# Antibody Fv mutations on a lysine-rich site of a PrcB-like protein

A leucine set among lysines marks the site where this antibody Fv docks. The target is the protease stability complex PrcB-like protein from Orenia. The lysines give the site a strong positive character, though a glutamate and an asparagine also lie within reach. In the starting design, the heavy chain brings mostly aspartates, while the light chain adds leucines and polar groups. All binding effects described here are computed predictions; none has been measured in a laboratory.

Target sequence: MKSKITLMLLLFLLLTGCNQNLLQEGELLYKNTEDLKGEWQESNYPEDSRFVLIDDKNLDQFQEELRGVKGLRLDDQLAIYITLGERPSGGYGIQIKQVRKKDNKLLVVVKAVGPEPTDVVTQIITYPYDIVKLPLEELGKIKKVIFISEKGNKLREKNL

Starting design, the first lead: VH: EVQLLESGPGLVKPSQTLSLTCTVSGGSIDSSPYSISWIRQHPGKGLEWIGYIDKDGDTGYNPSLKSRVAMSVDTSKNQFSLTLSSVTAADTAVYYCAREDDDYDKFDIWGQGTLVTVSS VL: DIQMTQSPSSLSASVGDRVTIACRASQSVLDSVNWYQQKPGKAPKLLIYAASNLQSGVPSRFSGSGSGTDFTLTISSVRPEDFATYFCQQSLLSPSTFGQGTKVDIK

Numbering runs sequentially along each chain, so it differs from standard antibody schemes.

## Heavy-chain Asp105Ser / light-chain Leu93Ser

Heavy-chain Asp105, in CDR-H3, forms salt bridges with target Lys105 and Lys144. Light-chain Leu93, in CDR-L3, packs against target Glu25 and Lys102. This candidate replaces each with serine.

It comes out far behind the current lead in the prediction, so the starting design stays. The model finds no reliable placement for the variant. Losing a negative charge and a greasy side chain together probably weakens the interface, but the two effects cannot be separated.

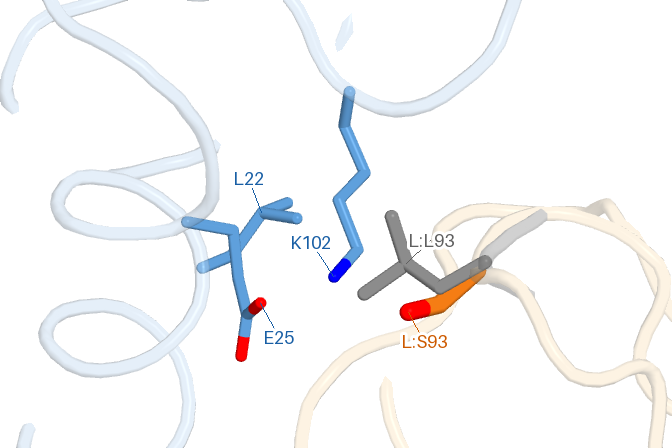
Light-chain Leu93Ser laid onto the earlier pose, with the old side chain gray, the new one orange, and target Leu22, Glu25 and Lys102 blue. These views use one predicted model apiece and draw its polar contacts as dashes; the discussion ignores those that don't recur across predictions.

## Heavy-chain Ser35Thr / light-chain Asp31Phe

Heavy-chain Ser35, in CDR-H1, makes only marginal contact with target Lys143. Light-chain Asp31, in CDR-L1, has a salt bridge with target Lys154, although it also sits near the like-charged Glu157.

The predicted effect of the pair is strongly negative, and the lead is unchanged. Again the docked arrangement is not dependable. Phenylalanine cannot replace aspartate's charge beside Lys154, which is a plausible cause, though the threonine may contribute.

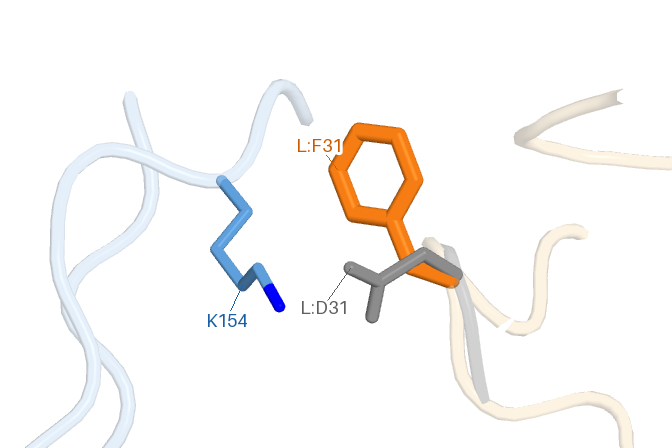
Light-chain Asp31Phe laid onto the earlier pose, near target Lys154.

## Heavy-chain Tyr104Asp / light-chain Ser94Phe

Heavy-chain Tyr104, in CDR-H3, is only loosely in contact with target Lys144. Light-chain Ser94, in CDR-L3, offers a hydrogen bond from its backbone to target Asp103.

Together the mutations are predicted to be helpful, and this candidate becomes the current lead. Phe94 keeps the backbone bond and adds packing against target Asp103 and Asn104. Asp104 lies near the like-charged Glu157, which should not help by itself. The larger contact surface of Phe94 may therefore explain the gain, but the pair leaves this unproven.

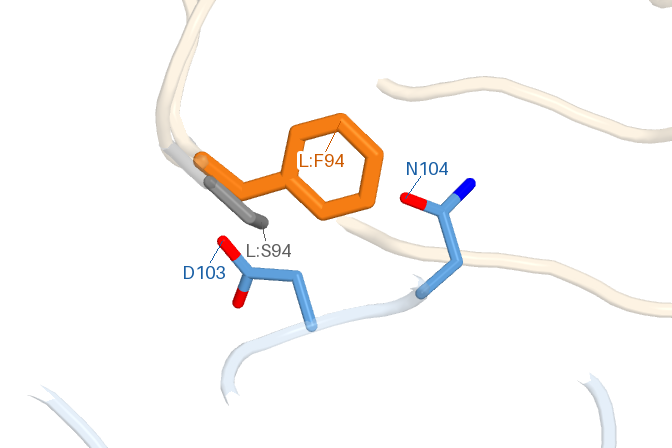
Light-chain Ser94Phe beside target Asp103 and Asn104.

## Heavy-chain Asp56Tyr / light-chain Leu92Trp

Heavy-chain Asp56, in CDR-H2, forms a salt bridge with target Lys141. Light-chain Leu92, in CDR-L3, packs on target Leu22 while its backbone hydrogen-bonds to Lys105.

This candidate falls far behind in the prediction, and the lead stays put. No trustworthy pose emerges. Loss of charge near Lys141, the bulk of tryptophan, or both could be responsible.

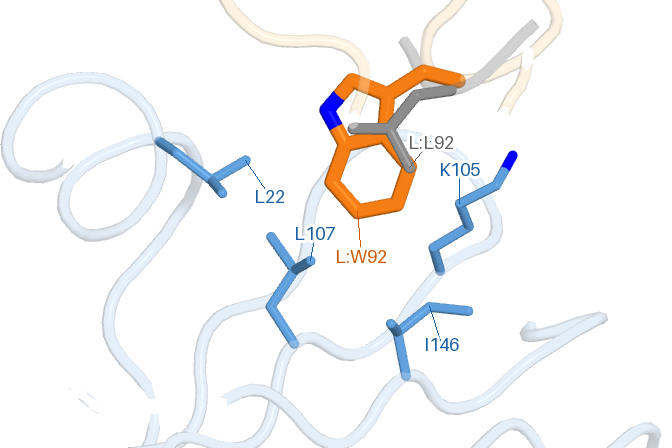
Light-chain Leu92Trp near target Leu22, Lys105, Leu107 and Ile146.

## Heavy-chain Asp102Phe

In the current lead, heavy-chain Asp102, in CDR-H3, hardly engages target Lys143. Here phenylalanine takes its place.

The mutation is predicted to be harmless but brings no gain, so it is not carried forward. Phe102 finds no lasting contact with the target. Elsewhere, heavy-chain Asp54 picks up a salt bridge with Lys143, and Asp104 is no longer close to Glu157. The small role of Asp102 in the lead likely explains the neutral result.

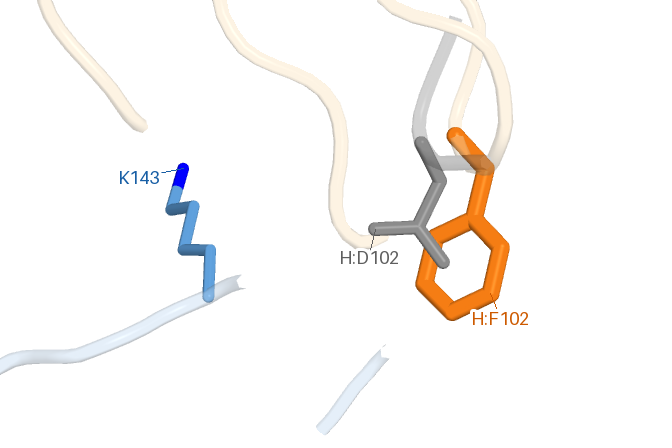
Heavy-chain Asp102Phe in the region of target Lys143.

## Light-chain Ser91Asn

Light-chain Ser91, in CDR-L3, is at the fringe of the contact with target Lys105. Asparagine is also polar, but larger.

The predicted effect is neutral, and the lead is retained. Asn91 touches Lys105 as faintly as serine did. Heavy-chain Asp105 loses its salt bridge with Lys105, while heavy-chain Asp104 and light-chain Asp31 move out of the neighborhood of Glu157. Lost attraction and relieved repulsion may offset each other.

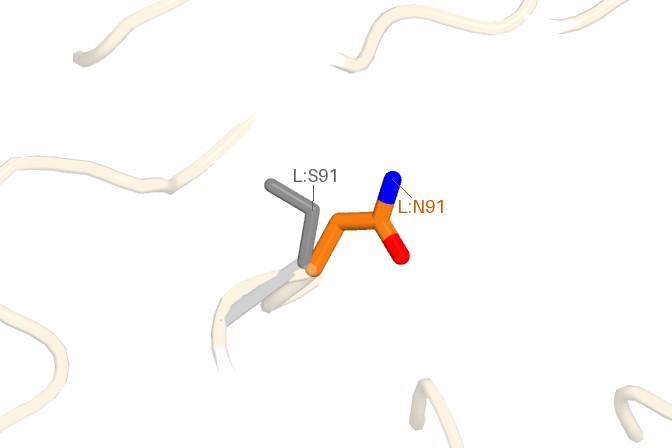
Light-chain Ser91Asn, with no target residue close enough to be drawn.

## Heavy-chain Asp103Ser

Heavy-chain Asp103, in CDR-H3, makes a backbone hydrogen bond to target Lys144 and a side-chain hydrogen bond to Asn159. Serine is smaller and uncharged.

This candidate runs level with the current lead in the prediction and is set aside. The backbone bond survives, the bond to Asn159 disappears, and light-chain Leu30 gains packing on target Ile146. The side-chain bond therefore seems dispensable.

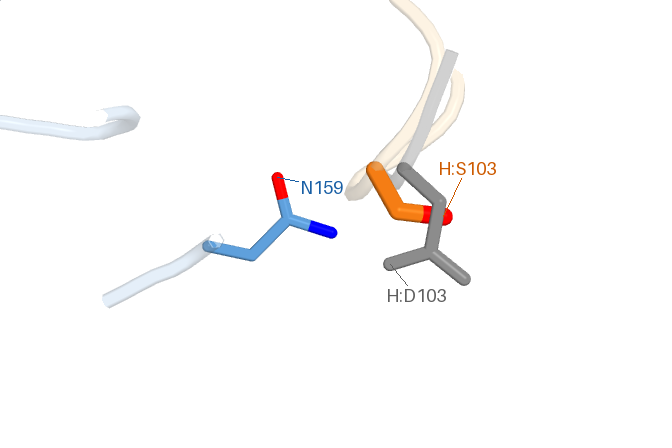
Heavy-chain Asp103Ser near target Asn159.

## Light-chain Leu93Trp

Light-chain Leu93 still packs on target Glu25 and Lys102. Tryptophan replaces it with a much larger aromatic side chain.

The candidate comes out ahead in the prediction and becomes the current lead. Trp93 packs on target Lys102, Lys105 and Leu107. Around it, Leu30 exchanges packing on Lys154 for Ile146, and Leu92 exchanges Leu22 for Lys105. As a single mutation, this points to the broad aromatic surface as the likely source of the gain.

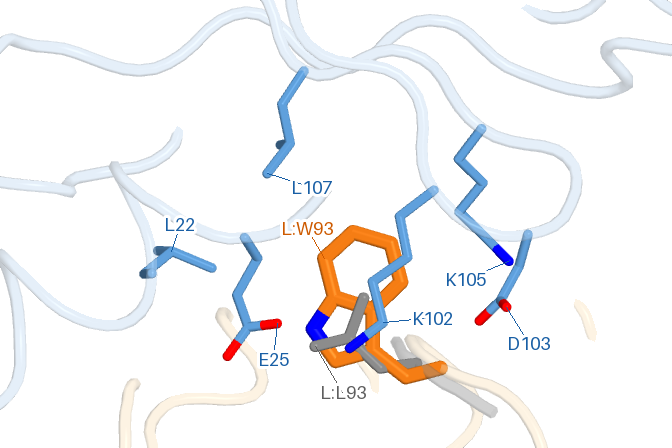
Light-chain Leu93Trp among target Leu22, Glu25, Lys102, Asp103, Lys105 and Leu107.

## Heavy-chain Asp54Glu / Asp58Gln

Both residues lie in CDR-H2 and form salt bridges with target Lys141; Asp58 also packs against it. Glutamate preserves the charge at position 54, whereas glutamine removes it at position 58.

The predicted effect is heavily negative, and the lead is kept. Glu54 now pairs with Lys143, and Gln58 has only a hydrogen bond to Lys141. The weakened charge pairing at Lys141 is a reasonable explanation, though neither mutation is tested alone.

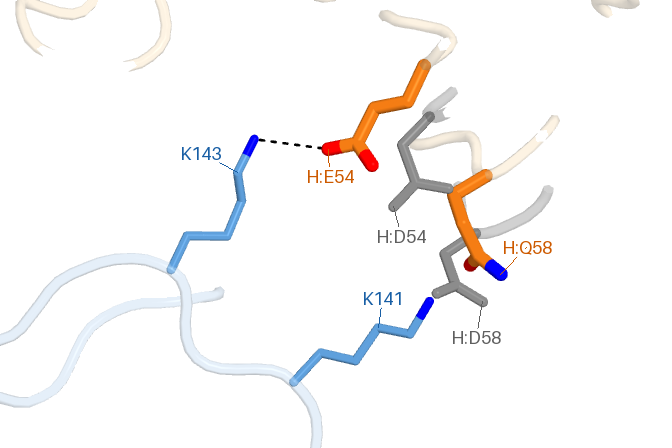
Heavy-chain Asp54Glu / Asp58Gln near target Lys141 and Lys143.

## Heavy-chain Asp105Leu / light-chain Leu92Ile

In the current lead, heavy-chain Asp105 bridges to target Lys105, Lys143 and Lys144. Light-chain Leu92 packs on Lys105 and hydrogen-bonds to it through its backbone.

Predicted binding drops far below the lead, which remains in place. The model cannot settle the variant on the target. Leucine at position 105 leaves the lysines without their acidic partner, probably a serious loss; the share due to Ile92 is unknown.

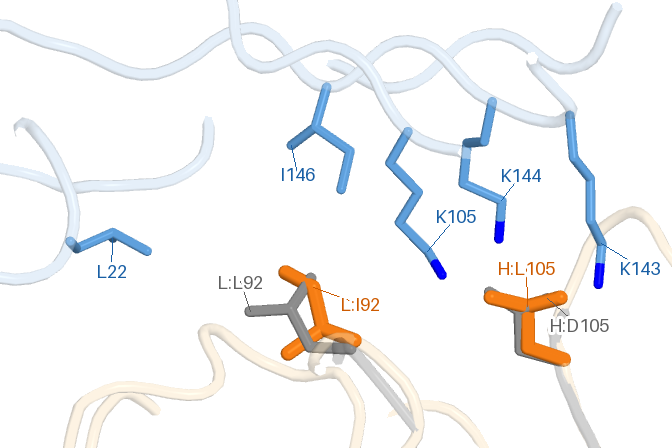
Heavy-chain Asp105Leu / light-chain Leu92Ile laid onto the earlier pose, with target Leu22, Lys105, Lys143, Lys144 and Ile146.

## Light-chain Gln27Asn

Light-chain Gln27, in CDR-L1, hydrogen-bonds to target Glu25 through its side chain. Asparagine has the same amide group on a shorter side chain.

Even so, the mutation is predicted to be very harmful, and the lead does not change. The pose shifts, leaving Asn27 with only faint contact with Cys18, Asn21 and Glu25. Trp93 moves from Lys105 onto Leu22, and heavy-chain Asp105 loses its bridge to Lys105. The shorter side chain may simply not reach well enough.

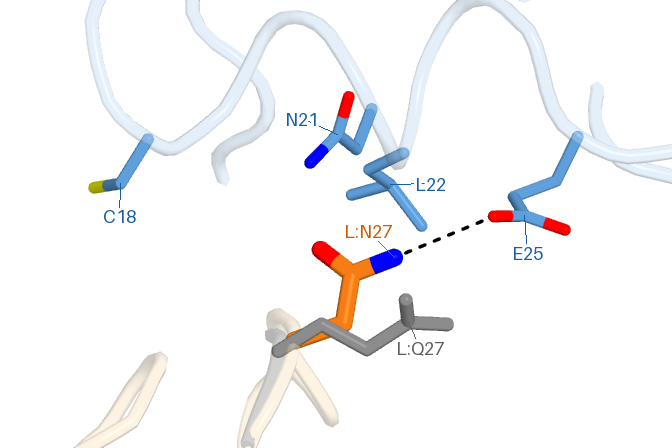
Light-chain Gln27Asn near target Cys18, Asn21, Leu22 and Glu25.

## Light-chain Ser28Phe

Light-chain Ser28, in CDR-L1, packs on target Leu22. Phenylalanine is far bulkier and more hydrophobic.

The candidate lands far behind in the prediction and is dropped. The pose moves, and Phe28 packs on Ile148 instead. Leu30 loses Ile146, Asp31 its packing on Lys154, and Leu92 its packing on Lys105. Excess bulk at this position probably displaces the neighboring contacts.

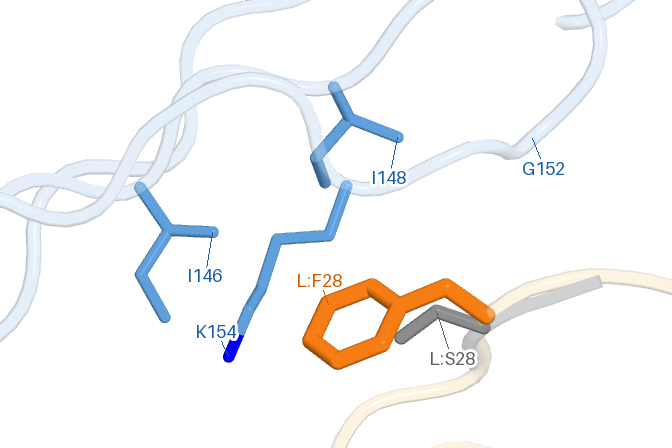
Light-chain Ser28Phe with the old binder laid onto the new pose, near target Ile146, Ile148, Gly152 and Lys154.

## Heavy-chain Asp58Lys / light-chain Ser28Thr

Heavy-chain Asp58 packs on target Lys141 and forms a salt bridge with it. Light-chain Ser28 packs on Leu22.

A large negative effect is predicted, so the lead holds. The complex has no dependable placement. Lysine facing Lys141 would turn attraction into repulsion, the likeliest problem, although threonine's part is not isolated.

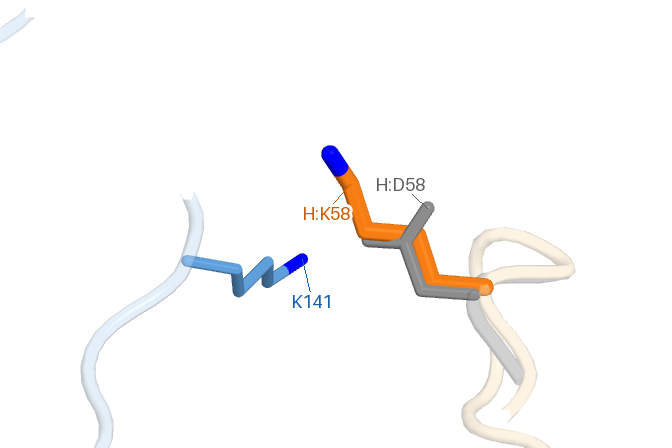
Heavy-chain Asp58Lys laid onto the earlier pose, near target Lys141.

## Heavy-chain Asp103Tyr / light-chain Phe94Ser

Heavy-chain Asp103 hydrogen-bonds to target Lys144 through its backbone and to Asn159 through its side chain, which also packs there. Light-chain Phe94 packs on Asp103 and Asn104, with a backbone bond to Asp103.

The pair is predicted to be harmless, with no advance on the lead. Tyr103 retains the backbone bond and the packing, while Ser94 keeps only its backbone bond. Trp93 gains Glu25 but loses Leu107, and Leu92 loses its packing on Lys105. The contacts do not show whether one mutation compensates for the other.

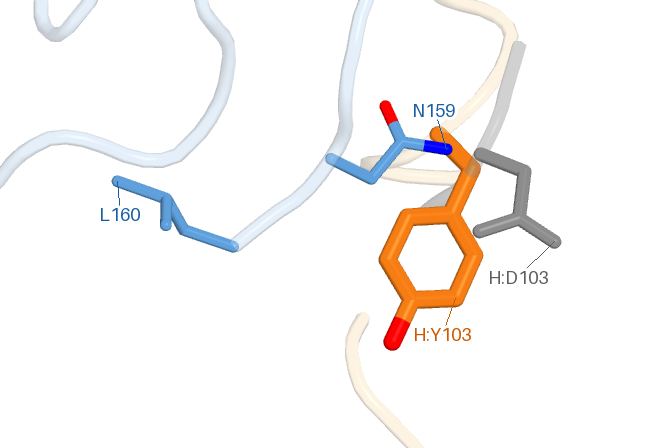
Heavy-chain Asp103Tyr near target Asn159 and Leu160.

## Heavy-chain Asp103Asn / light-chain Leu30Ile

Heavy-chain Asp103 has the same contacts with Lys144 and Asn159 as before. Light-chain Leu30, in CDR-L1, packs on target Leu22, Ile146 and Ile148.

The predicted effect is positive, and this candidate becomes the current lead. Asn103 keeps the backbone bond and the packing but loses the side-chain bond to Asn159. Ile30 keeps its hydrophobic partners and adds Lys154. That extra packing may help, though the pair does not isolate it.

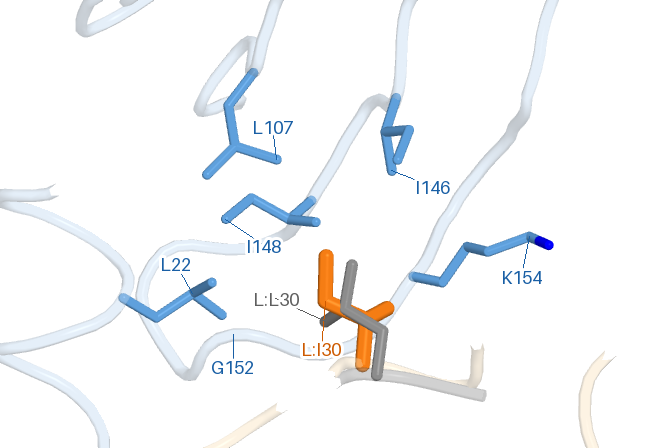
Light-chain Leu30Ile among target Leu22, Leu107, Ile146, Ile148, Gly152 and Lys154.

## Heavy-chain Asp104Asn

Heavy-chain Asp104 sits close to target Glu157, a pairing of like charges. Asparagine is similar in size but neutral.

The candidate matches the current lead in the prediction, and Asp104 stays. Asn104 makes only slight contact with Lys144 and Glu157. Relieving the repulsion appears to matter little here, perhaps because this residue is so lightly engaged.

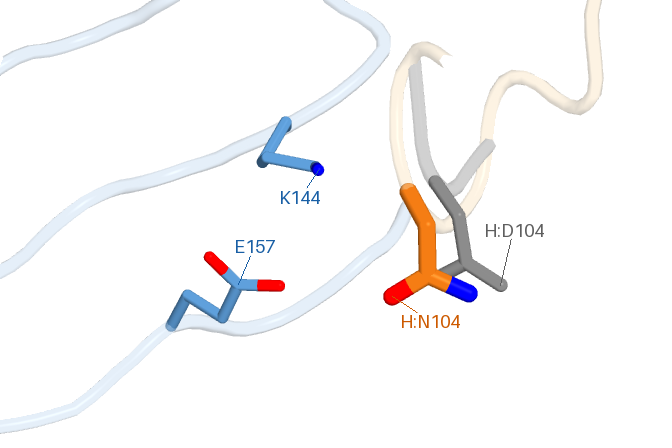
Heavy-chain Asp104Asn near target Lys144 and Glu157.

## The final design

The overall best is the lead from heavy-chain Asp103Asn / light-chain Leu30Ile. It also carries heavy-chain Tyr104Asp and light-chain Leu93Trp and Ser94Phe. It is predicted to be far better than the starting design.

Final design: VH: EVQLLESGPGLVKPSQTLSLTCTVSGGSIDSSPYSISWIRQHPGKGLEWIGYIDKDGDTGYNPSLKSRVAMSVDTSKNQFSLTLSSVTAADTAVYYCAREDDNDDKFDIWGQGTLVTVSS VL: DIQMTQSPSSLSASVGDRVTIACRASQSVIDSVNWYQQKPGKAPKLLIYAASNLQSGVPSRFSGSGSGTDFTLTISSVRPEDFATYFCQQSLWFPSTFGQGTKVDIK

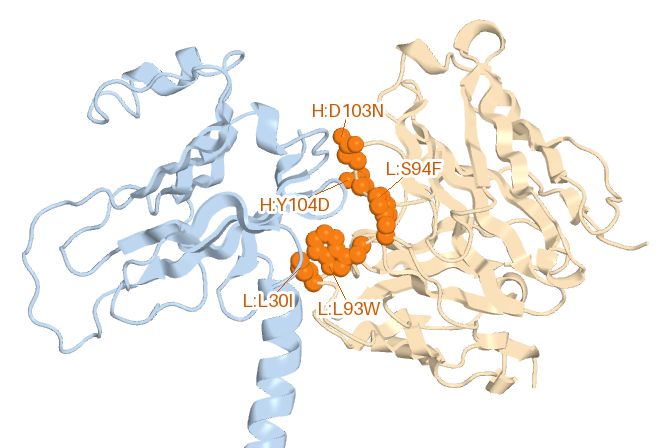
The whole final complex, with the target pale blue, the binder pale orange, and side chains that differ from the start shown as orange spheres.

## What this target wants from a binder

The predictions favor acidic side chains facing the lysines. Heavy-chain Asp105 meets Lys105, Lys143 and Lys144; Asp58 meets Lys141; and light-chain Asp31 meets Lys154. Every replacement tried at these positions fares much worse, but always alongside another mutation, so their individual weights remain uncertain. Acidity is not useful everywhere: heavy-chain positions 102, 103 and 104 tolerate neutral side chains.

The light chain supplies the hydrophobic grip. Position 93 favors a large aromatic, the clearest single gain. Position 30 suits a branched hydrophobic residue against Leu22 and the isoleucines, with isoleucine possibly better than leucine. Phenylalanine at 94 is compatible with strong predicted binding, but its own benefit is unresolved. Leucine at 92 is best left alone, since both paired replacements do badly.

Size matters in CDR-L1. Position 27 favors glutamine's longer reach to Glu25, and position 28 favors small serine over bulky phenylalanine. The main things to avoid are positive charge facing the lysines, loss of the key aspartates, and bulk at position 28.